Designing a nanobody against cyclohexyl-isocyanide hydratase

This site on the cyclohexyl-isocyanide hydratase from Adhaeribacter mixes aromatic and aliphatic side chains with charged groups and exposed backbone. A binder has to cover the greasy surfaces without burying polar groups that have no partner. The structures and binding effects here all come from computer modelling, and none is measured.

Target sequence: MRLVELTARKPLDYKNFFLQGLRDHPDCFRTSPADELWAYFPTEGTTESFTLAAVSNQAEIMGVVSFERETSVNMRHKALLYRMYVGLNFAGQGIGKMLINNTINRARQLSGLEQIYLTVIATNTKAKNLYQSFGFESFSHEKNAIKTPAGNYYHEEQMVLFL

Starting nanobody: QVQLVESGGGLVQAGGSLRLSCAASGRGFGLYNMGWFRQAPGKERESVAAIRGISGATHYADSVKGRFTISRDNSKNTVYLQMNSLKPEDTAVYYCAAKYLSADPEVSLITYWGQGTQVTVSS

In silico complex, binder last:
Amino acid sequence: MRLVELTARKPLDYKNFFLQGLRDHPDCFRTSPADELWAYFPTEGTTESFTLAAVSNQAEIMGVVSFERETSVNMRHKALLYRMYVGLNFAGQGIGKMLINNTINRARQLSGLEQIYLTVIATNTKAKNLYQSFGFESFSHEKNAIKTPAGNYYHEEQMVLFL
Amino acid sequence: QVQLVESGGGLVQAGGSLRLSCAASGRGFGLYNMGWFRQAPGKERESVAAIRGISGATHYADSVKGRFTISRDNSKNTVYLQMNSLKPEDTAVYYCAAKYLSADPEVSLITYWGQGTQVTVSS
């Protein structure tokens, strides 16, 4: 198992990984191929905007995380962590910890960056515990923040790590 | 959740211009990637343009590159599509769309849609 940086040059590998996970999410909207290219590859491939993947010895994507520093002048001290997913067949192997740790290590090299934030479903206790183990703390909770097309609700929390 | 309302559609002659607006309500506009899609009669909905919430990076369908410009104003919770050099084949219902930037995949892959605005380009 090794960490690699994914780029927009091979967006299909990233998309196919998420499509495997989407079969458990019947609310997902069907999209055109052009939309999927733009919608599924999240980052620009720079030191401030990157996607990490854990890959097996067979080059299978096992988990991903995306990081993006704010570009607005007044928000350059902040970065977002998002689209954090470990494939169900690879759960329990410390992959999530590795992805987050390496993301934080890269973030600490960025001059003037002071905090990383994320949003997470409030009931996702495994993810929240993992983020908390790195020092992320919840600072916001929004009841019924997300309504799915099927009419179900998710509460959303925002968490922050000060570097 | 975000609610999206499009405006600015109408009838225009070929070669003309229109500016579409999409007003977003709800919290966290900056945490949404935004896009414009269109659907002509009898065709599948297709992507036109997208703009990322955090980076502001833009992407365009090949058929509109150089003619259309997407932009966003986070202070007004609004995304725009400036459409120049319009052609009859641009005739469609145009939809605003949003995807939330969450750590959780079951939320970050949901697309929220507006009701659409008609654009008709006469020859």
């Amino acid at each position: 198992m090794r960490l690699v940086e994914l780029t927009a040059r091979k967006p299909l590998d990233y998309k196919n990984f998420f499509l495997q996970g989407l079969r458990d999410h019947p609310d997902c909207f069907r999209t055109s191929p052009a939309d999927e290219l733009w919608a599924y590859f999240p980052t620009e491939g720079t030191t401030e905007s990157f996607t990490l993947a854990a890959v097996s010895n067979q080059a299978e994507i096992m988990g991903v995380v995306s990081f993006e520093r704010e570009t607005s002048v007044n928000m350059r001290h902040k970065a977002l962590l998002y689209r954090m997913y470990v494939g169900l067949n690879f759960a329990g192997q410390g992959i999530g910890k590795m992805l987050i740790n390496n993301t934080i290590n890269r973030a600490r090299q960025l001059s003037g960056l002071e905090q990383i934030y994320l949003t997470v479903i409030a009931t996702n206790t495994k993810a929240k515990n993992l983020y908390q183990s790195f020092g992320f703390e919840s600072f916001s909770h929004e009841k019924n923040a997300i309504k799915t097309p099927a009419g179900n609700y998710y509460h959303e929390e925002q968490m922050v790590l000060f570097l | 959740q975000v609610q999206l309302v499009e405006s600015g559609g109408g009838l225009v002659q070929a070669g003309g211009s229109l500016r579409l607006s999409c007003a977003a309500s709800g919290r966290g506009f900056g945490l949404y990637n935004m896009g414009w899609f269109r659907q002509a009669p009898g065709k599948e909905r297709e992507s036109v343009a997208a703009i990322r919430g955090i980076s502001g990076a833009t992407h365009y369908a090949d058929s509109v590159k150089g003619r259309f410009t997407i932009s966003r104003d986070n202070s007004k919770n609004t995304v725009y599509l400036q459409m120049n050099s319009l052609k009859p084949e641009d005739t469609a219902v145009y939809y605003c769309a949003a995807k939330y930037l969450s750590a959780d995949p079951e939320v970050s892959l949901i697309t929220y849609w507006g009701q659409g605005t008609q654009v008709t380009v006469s020859s």

Numbering runs sequentially along each chain, without an antibody numbering scheme. Edits always belong to the nanobody. Each step is compared with the reference, the best design so far, which is initially the starting nanobody.

Step 1. What does P105G do in CDR3? Prediction: binding is essentially unchanged, and the reference stays. The proline rests against target F18 and Y85. Glycine gives up that packing but makes a backbone hydrogen bond with target M84, which may compensate.

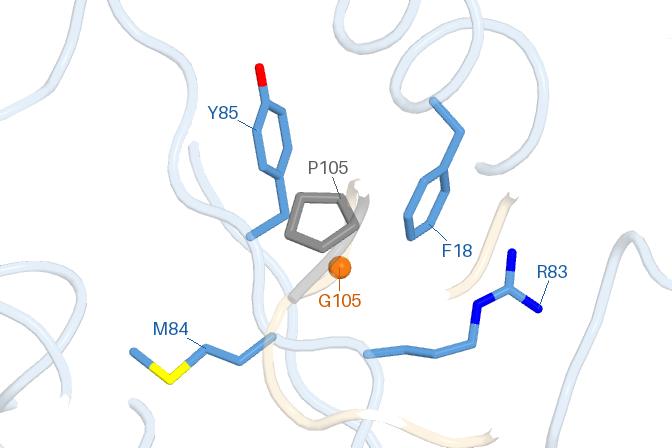
P105G is shown with target F18, R83, M84 and Y85, with the old side chain gray, the new one orange and target residues blue. Only one of the repeated predictions is pictured each time, with dashes for its possible hydrogen bonds; the text goes by what most predictions agree on, which may be fewer bonds.

Step 2. How does P105T compare? Prediction: the effect is neutral, so proline remains. Threonine keeps the contact with target Y85 and loses F18. Together, these substitutions suggest that the proline ring is dispensable.

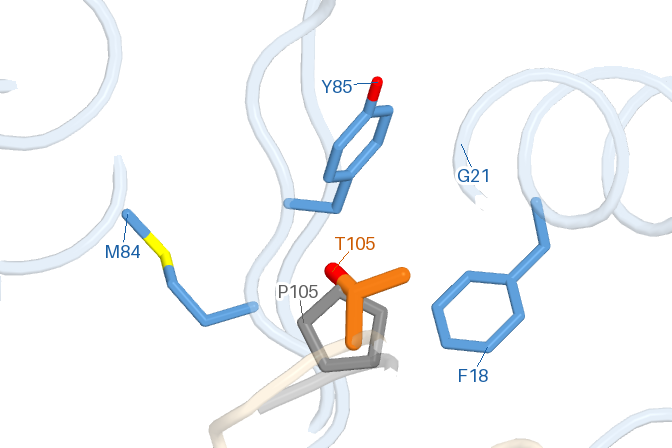
P105T is shown with target F18, G21, M84 and Y85.

Step 3. What follows from L31A in CDR1? Prediction: affinity hardly moves, and the reference stands. Leucine lies against target L80 and Y117, whereas alanine has no steady partner. New packing elsewhere, around target L37, W38 and Y40, may offset the loss.

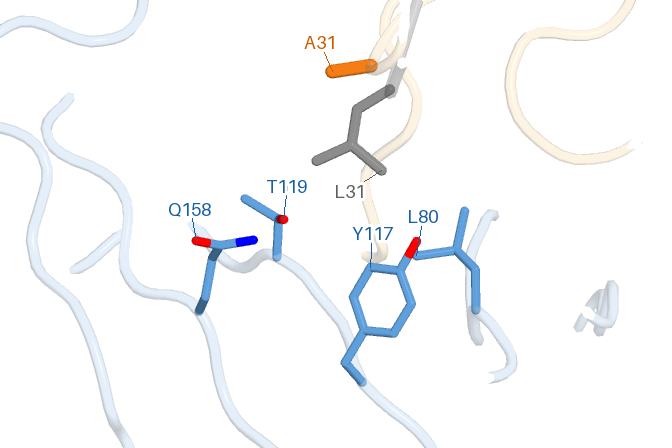
L31A is shown with target L80, Y117, T119 and Q158.

Step 4. How does A50L in CDR2 fare? Prediction: neither gain nor loss, so alanine stays. Leucine keeps the contact with target W38 and extends to Y40. There seems to be room for the larger side chain but little reward for filling it.

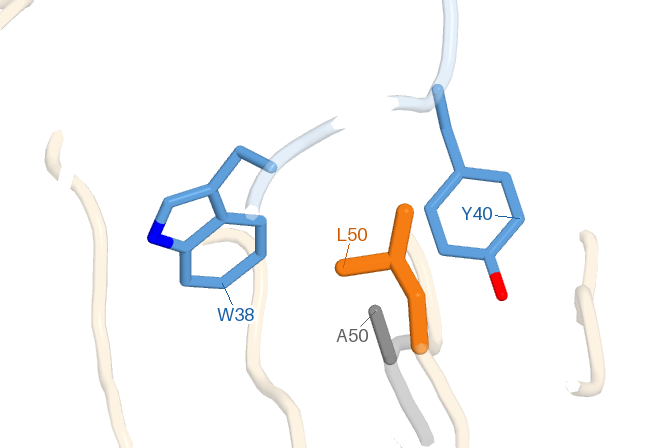
A50L is shown with target W38 and Y40.

Step 5. What is the effect of V107I in CDR3? Prediction: the edit stabilizes the complex and enters the reference. Both residues touch target I121, I146 and Y154, and the extra carbon may fill this hydrophobic patch more snugly. New polar links could also help, including binder K99 to target E36 and binder Y100 to target E156.

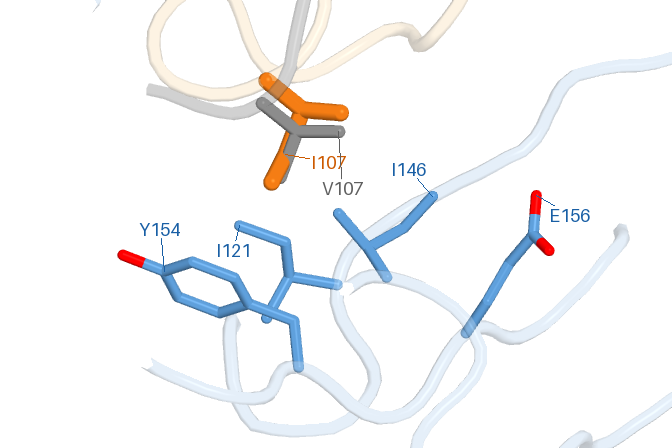
V107I is shown with target I121, I146, Y154 and E156.

Step 6. What does L101I+L109F do in CDR3? Prediction: a large loss, and neither edit is kept. Isoleucine retains leucine's contacts with target L80 and Y82 and adds a backbone hydrogen bond to T119. Phenylalanine at 109 keeps target F18 but trades C28 and R83 for L22. Altered branching or ring bulk may strain the loop, but the edits cannot be judged separately.

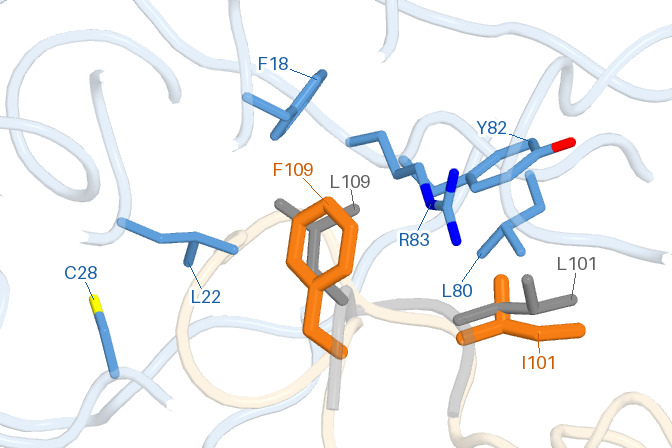
L101I+L109F is shown with target F18, L22, C28, L80, Y82 and R83.

Step 7. How does N33D+E106G, spanning CDR1 and CDR3, fare? Prediction: affinity is higher, and both edits join the reference. Asparagine had no steady contact, while aspartate packs against target Y40 and hydrogen-bonds to it. Glycine gives up glutamate's packing on target H25 and I121 and only grazes L22. The nanobody also shifts, bringing its R52 and H59 onto target Y40. Better coverage of that tyrosine may explain the gain, though neither edit can take sole credit.

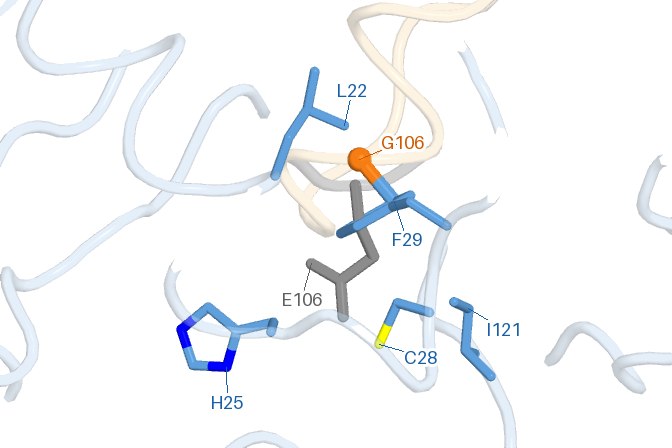
E106G is shown with target L22, H25, C28, F29 and I121.

Step 8. What comes of T111I in CDR3? Prediction: the design binds worse, so threonine stays. Both side chains lie against target W38, but only threonine hydrogen-bonds to it. The missing hydroxyl is a likely cause.

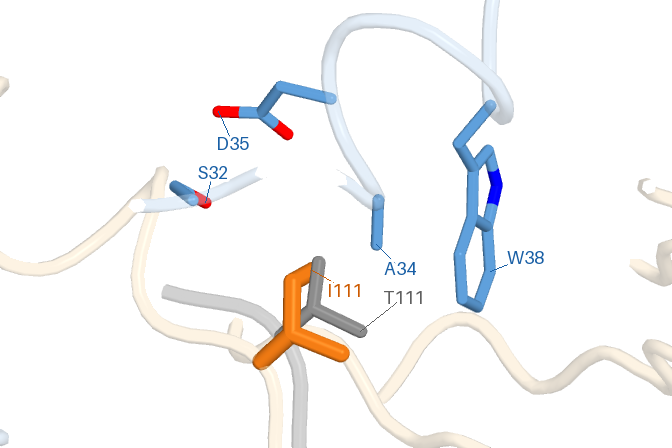
T111I is shown with target S32, A34, D35 and W38.

Step 9. What about S108D+T111V, both in CDR3? Prediction: the pair strongly destabilizes the complex and is dropped. Aspartate keeps serine's contact with target F18 and adds a salt bridge to R83. Valine touches target W38 without threonine's hydrogen bond, and binder A50 and A97 lose that ring. These losses, or the cost of burying a charge, may outweigh the new bridge.

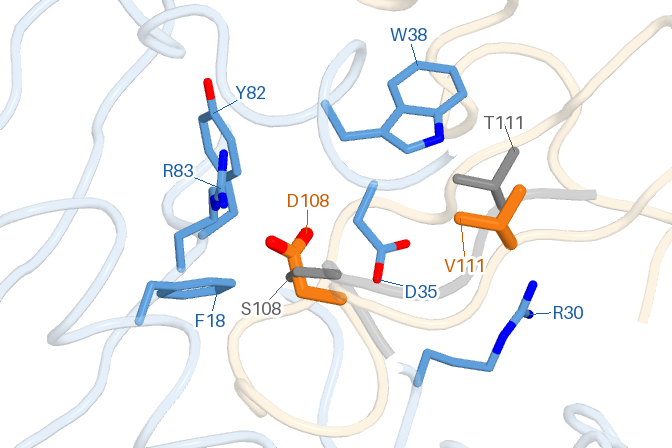
S108D+T111V is shown with target F18, R30, D35, W38, Y82 and R83.

Step 10. How does R52M+L101V, in CDR2 and CDR3, compare? Prediction: affinity is much lower, and the reference holds. Arginine forms a salt bridge with target E44, hydrogen-bonds to the backbone of F41 and P42, and packs along the same loop. Methionine keeps only the contact with target Y40. Valine at 101 still touches target L80 and Y82. The lost polar network is the more visible suspect, but either edit may contribute.

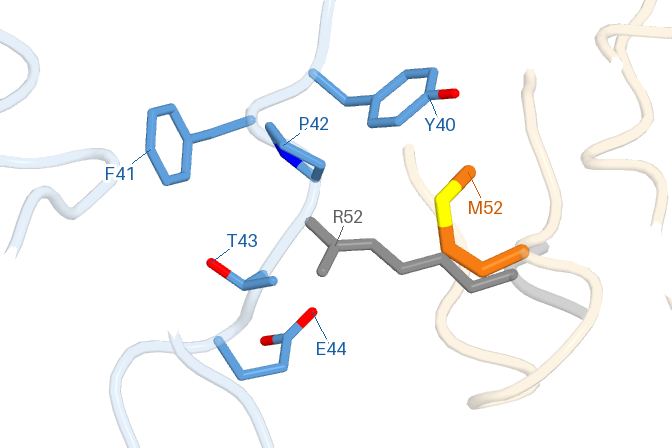
R52M is shown with target Y40, F41, P42, T43 and E44.

Step 11. What does A97Y do at the base of CDR3? Prediction: the effect is strongly negative, so alanine is retained. Alanine sits against target W38, while tyrosine finds no steady partner. Binder F37 also loses target W38, and binder D33 loses target Y40, suggesting that the bulky ring disrupts a close fit.

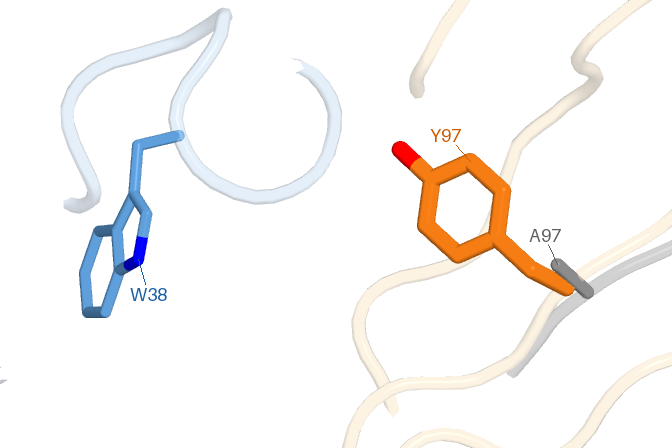
A97Y is shown with target W38.

Step 12. How does G35S in CDR1 fare? Prediction: a loss, and glycine stays. Glycine just brushes target W38, and serine makes no lasting contact. Binder D33 and F37 again lose their aromatic partners, so even a small side chain may disturb this region.

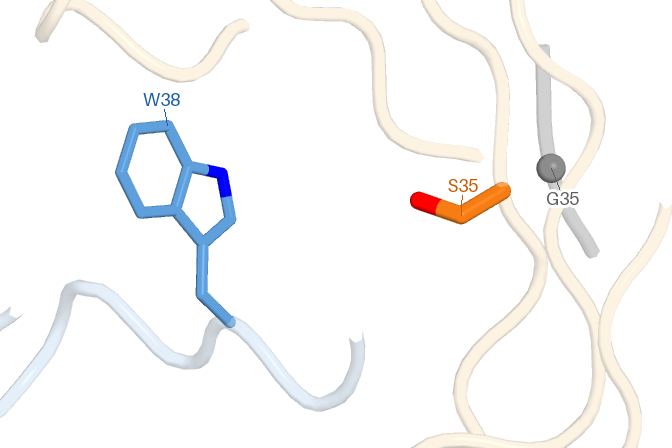
G35S is shown with target W38.

Step 13. What follows from Y100R in CDR3? Prediction: the design binds better and becomes the reference. Tyrosine packs against target T119 and E156 and hydrogen-bonds to the latter. Arginine forms a salt bridge with that glutamate and lies along target I146. A charged tip on a long carbon chain plausibly suits both neighbours.

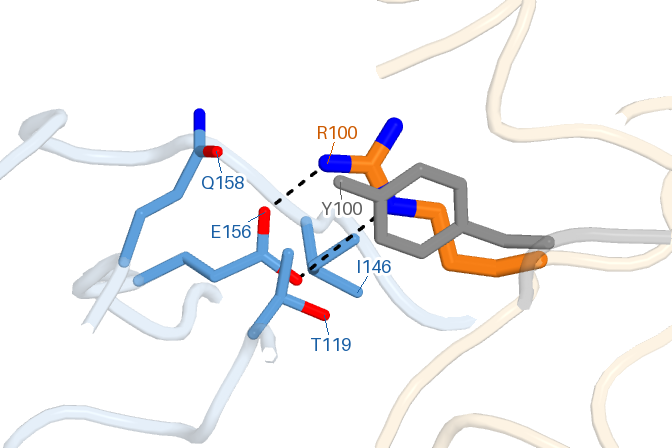
Y100R is shown with target T119, I146, E156 and Q158.

Step 14. What is the effect of S102T+Y112N in CDR3? Prediction: affinity is lower, and both edits are set aside. Threonine preserves serine's backbone bond with target R83 and adds hydrogen bonds to T119 and E156. Asparagine loses tyrosine's hydrogen bond to the backbone of target K147 and finds no replacement. That may outweigh the added bonds, although neither edit is tested alone.

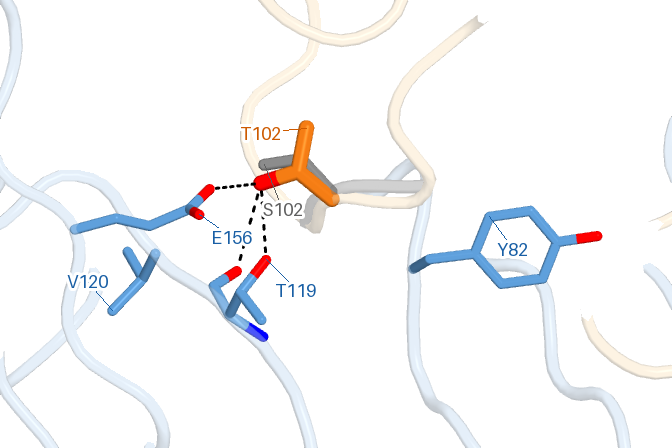
S102T is shown with target Y82, T119, V120 and E156.

Step 15. What does R52V do in CDR2? Prediction: it destabilizes the complex, so arginine remains. In this reference, arginine forms salt bridges with target E44 and E68 and hydrogen-bonds to Y82 and the P42 backbone. Valine only packs against target Y40. As with methionine, a nonpolar side chain appears to serve this acidic region poorly.

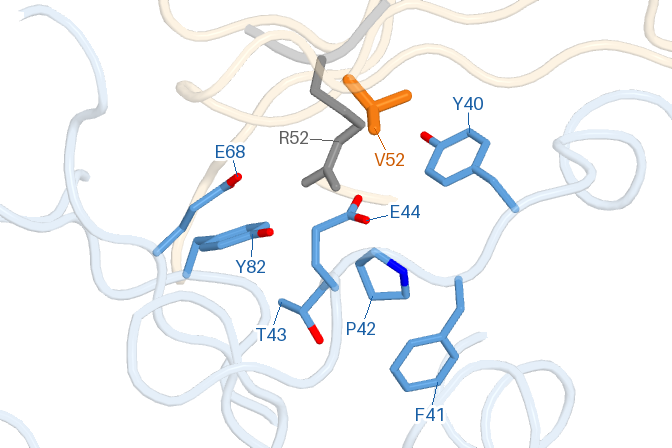
R52V is shown with target Y40, F41, P42, T43, E44, E68 and Y82.

Step 16. How does K99S+G106R in CDR3 compare? Prediction: the effect is negative, and the reference is kept. Serine retains lysine's contact with target W38 and removes a positive charge near target R83. Arginine reaches target H25, C28, I121 and Y154, where glycine only skims C28. Binder R52, however, loses its salt bridges, which may cancel these apparent advantages. The responsible edit is unclear.

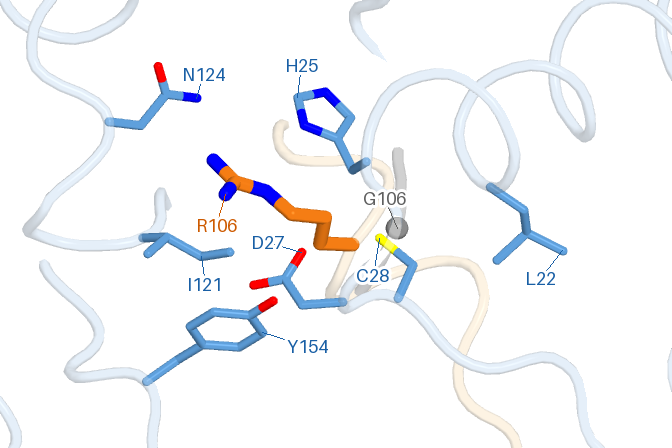
G106R is shown with target L22, H25, D27, C28, I121, N124 and Y154.

Step 17. What comes of T111V alone in CDR3? Prediction: the design binds worse, and threonine is retained. Threonine now hydrogen-bonds to target D35 and W38, while valine touches only A34. Since the two are similar in shape, the comparison points to the hydroxyl, in agreement with T111I.

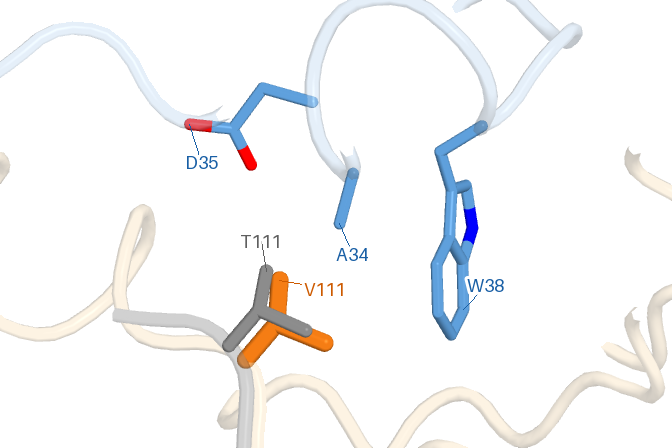
T111V is shown with target A34, D35 and W38.

Step 18. How does S55T in CDR2 fare? Prediction: no appreciable change, so serine stays. Threonine keeps the backbone hydrogen bond to target T71 and exchanges a hydrogen bond to E68 for packing against E68 and T71. The trade appears even.

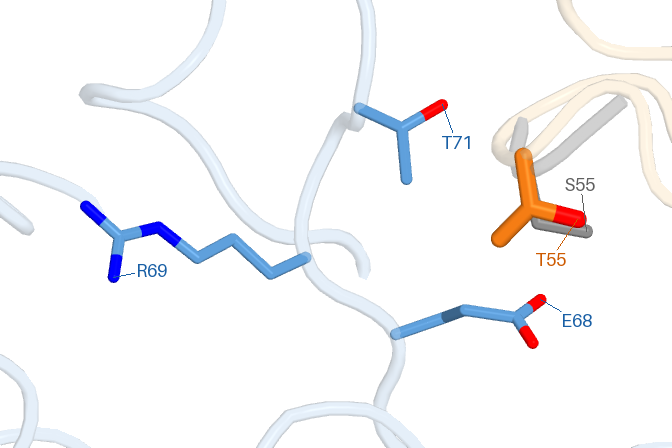
S55T is shown with target E68, R69 and T71.

The best design carries N33D+Y100R+E106G+V107I. It is predicted to bind far better than the starting nanobody, and its modelled interface is confident.

Final nanobody: QVQLVESGGGLVQAGGSLRLSCAASGRGFGLYDMGWFRQAPGKERESVAAIRGISGATHYADSVKGRFTISRDNSKNTVYLQMNSLKPEDTAVYYCAAKRLSADPGISLITYWGQGTQVTVSS

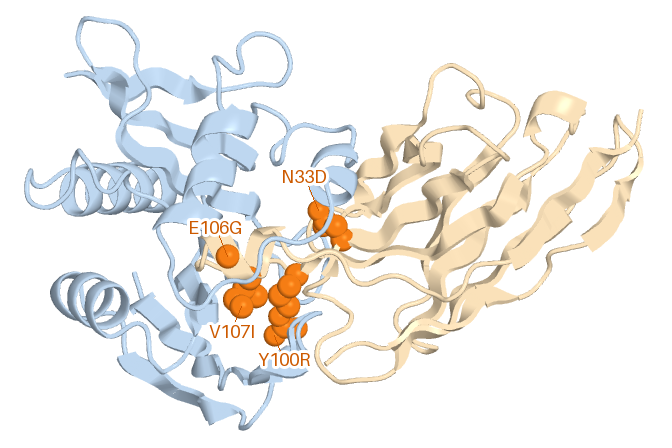
The whole final complex is shown with the target pale blue, the binder pale orange and side chains that differ from the start as orange spheres.

For this target, the predictions favor arginine at binder 52, facing target E44 and E68, and at binder 100, facing target E156. They favor isoleucine at binder 107 against target I121 and I146. Around target W38, they prefer glycine at binder 35, alanine at 97 and threonine's hydroxyl at 111. Aspartate at binder 33, beside target Y40, and glycine at 106 are favored as a pair.

Binder 101 to 104 supply hydrogen bonds to the target backbone, while leucines at 101 and 109 cover hydrophobic patches. These are reasonable to preserve, though none is tested alone. Binder 31, 50, 55 and 105 tolerate the substitutions tried. The predictions argue against adding bulk at 35 or 97, using nonpolar residues at 52 or 111, and assuming that a new contact is a gain without checking what the rest of the interface loses.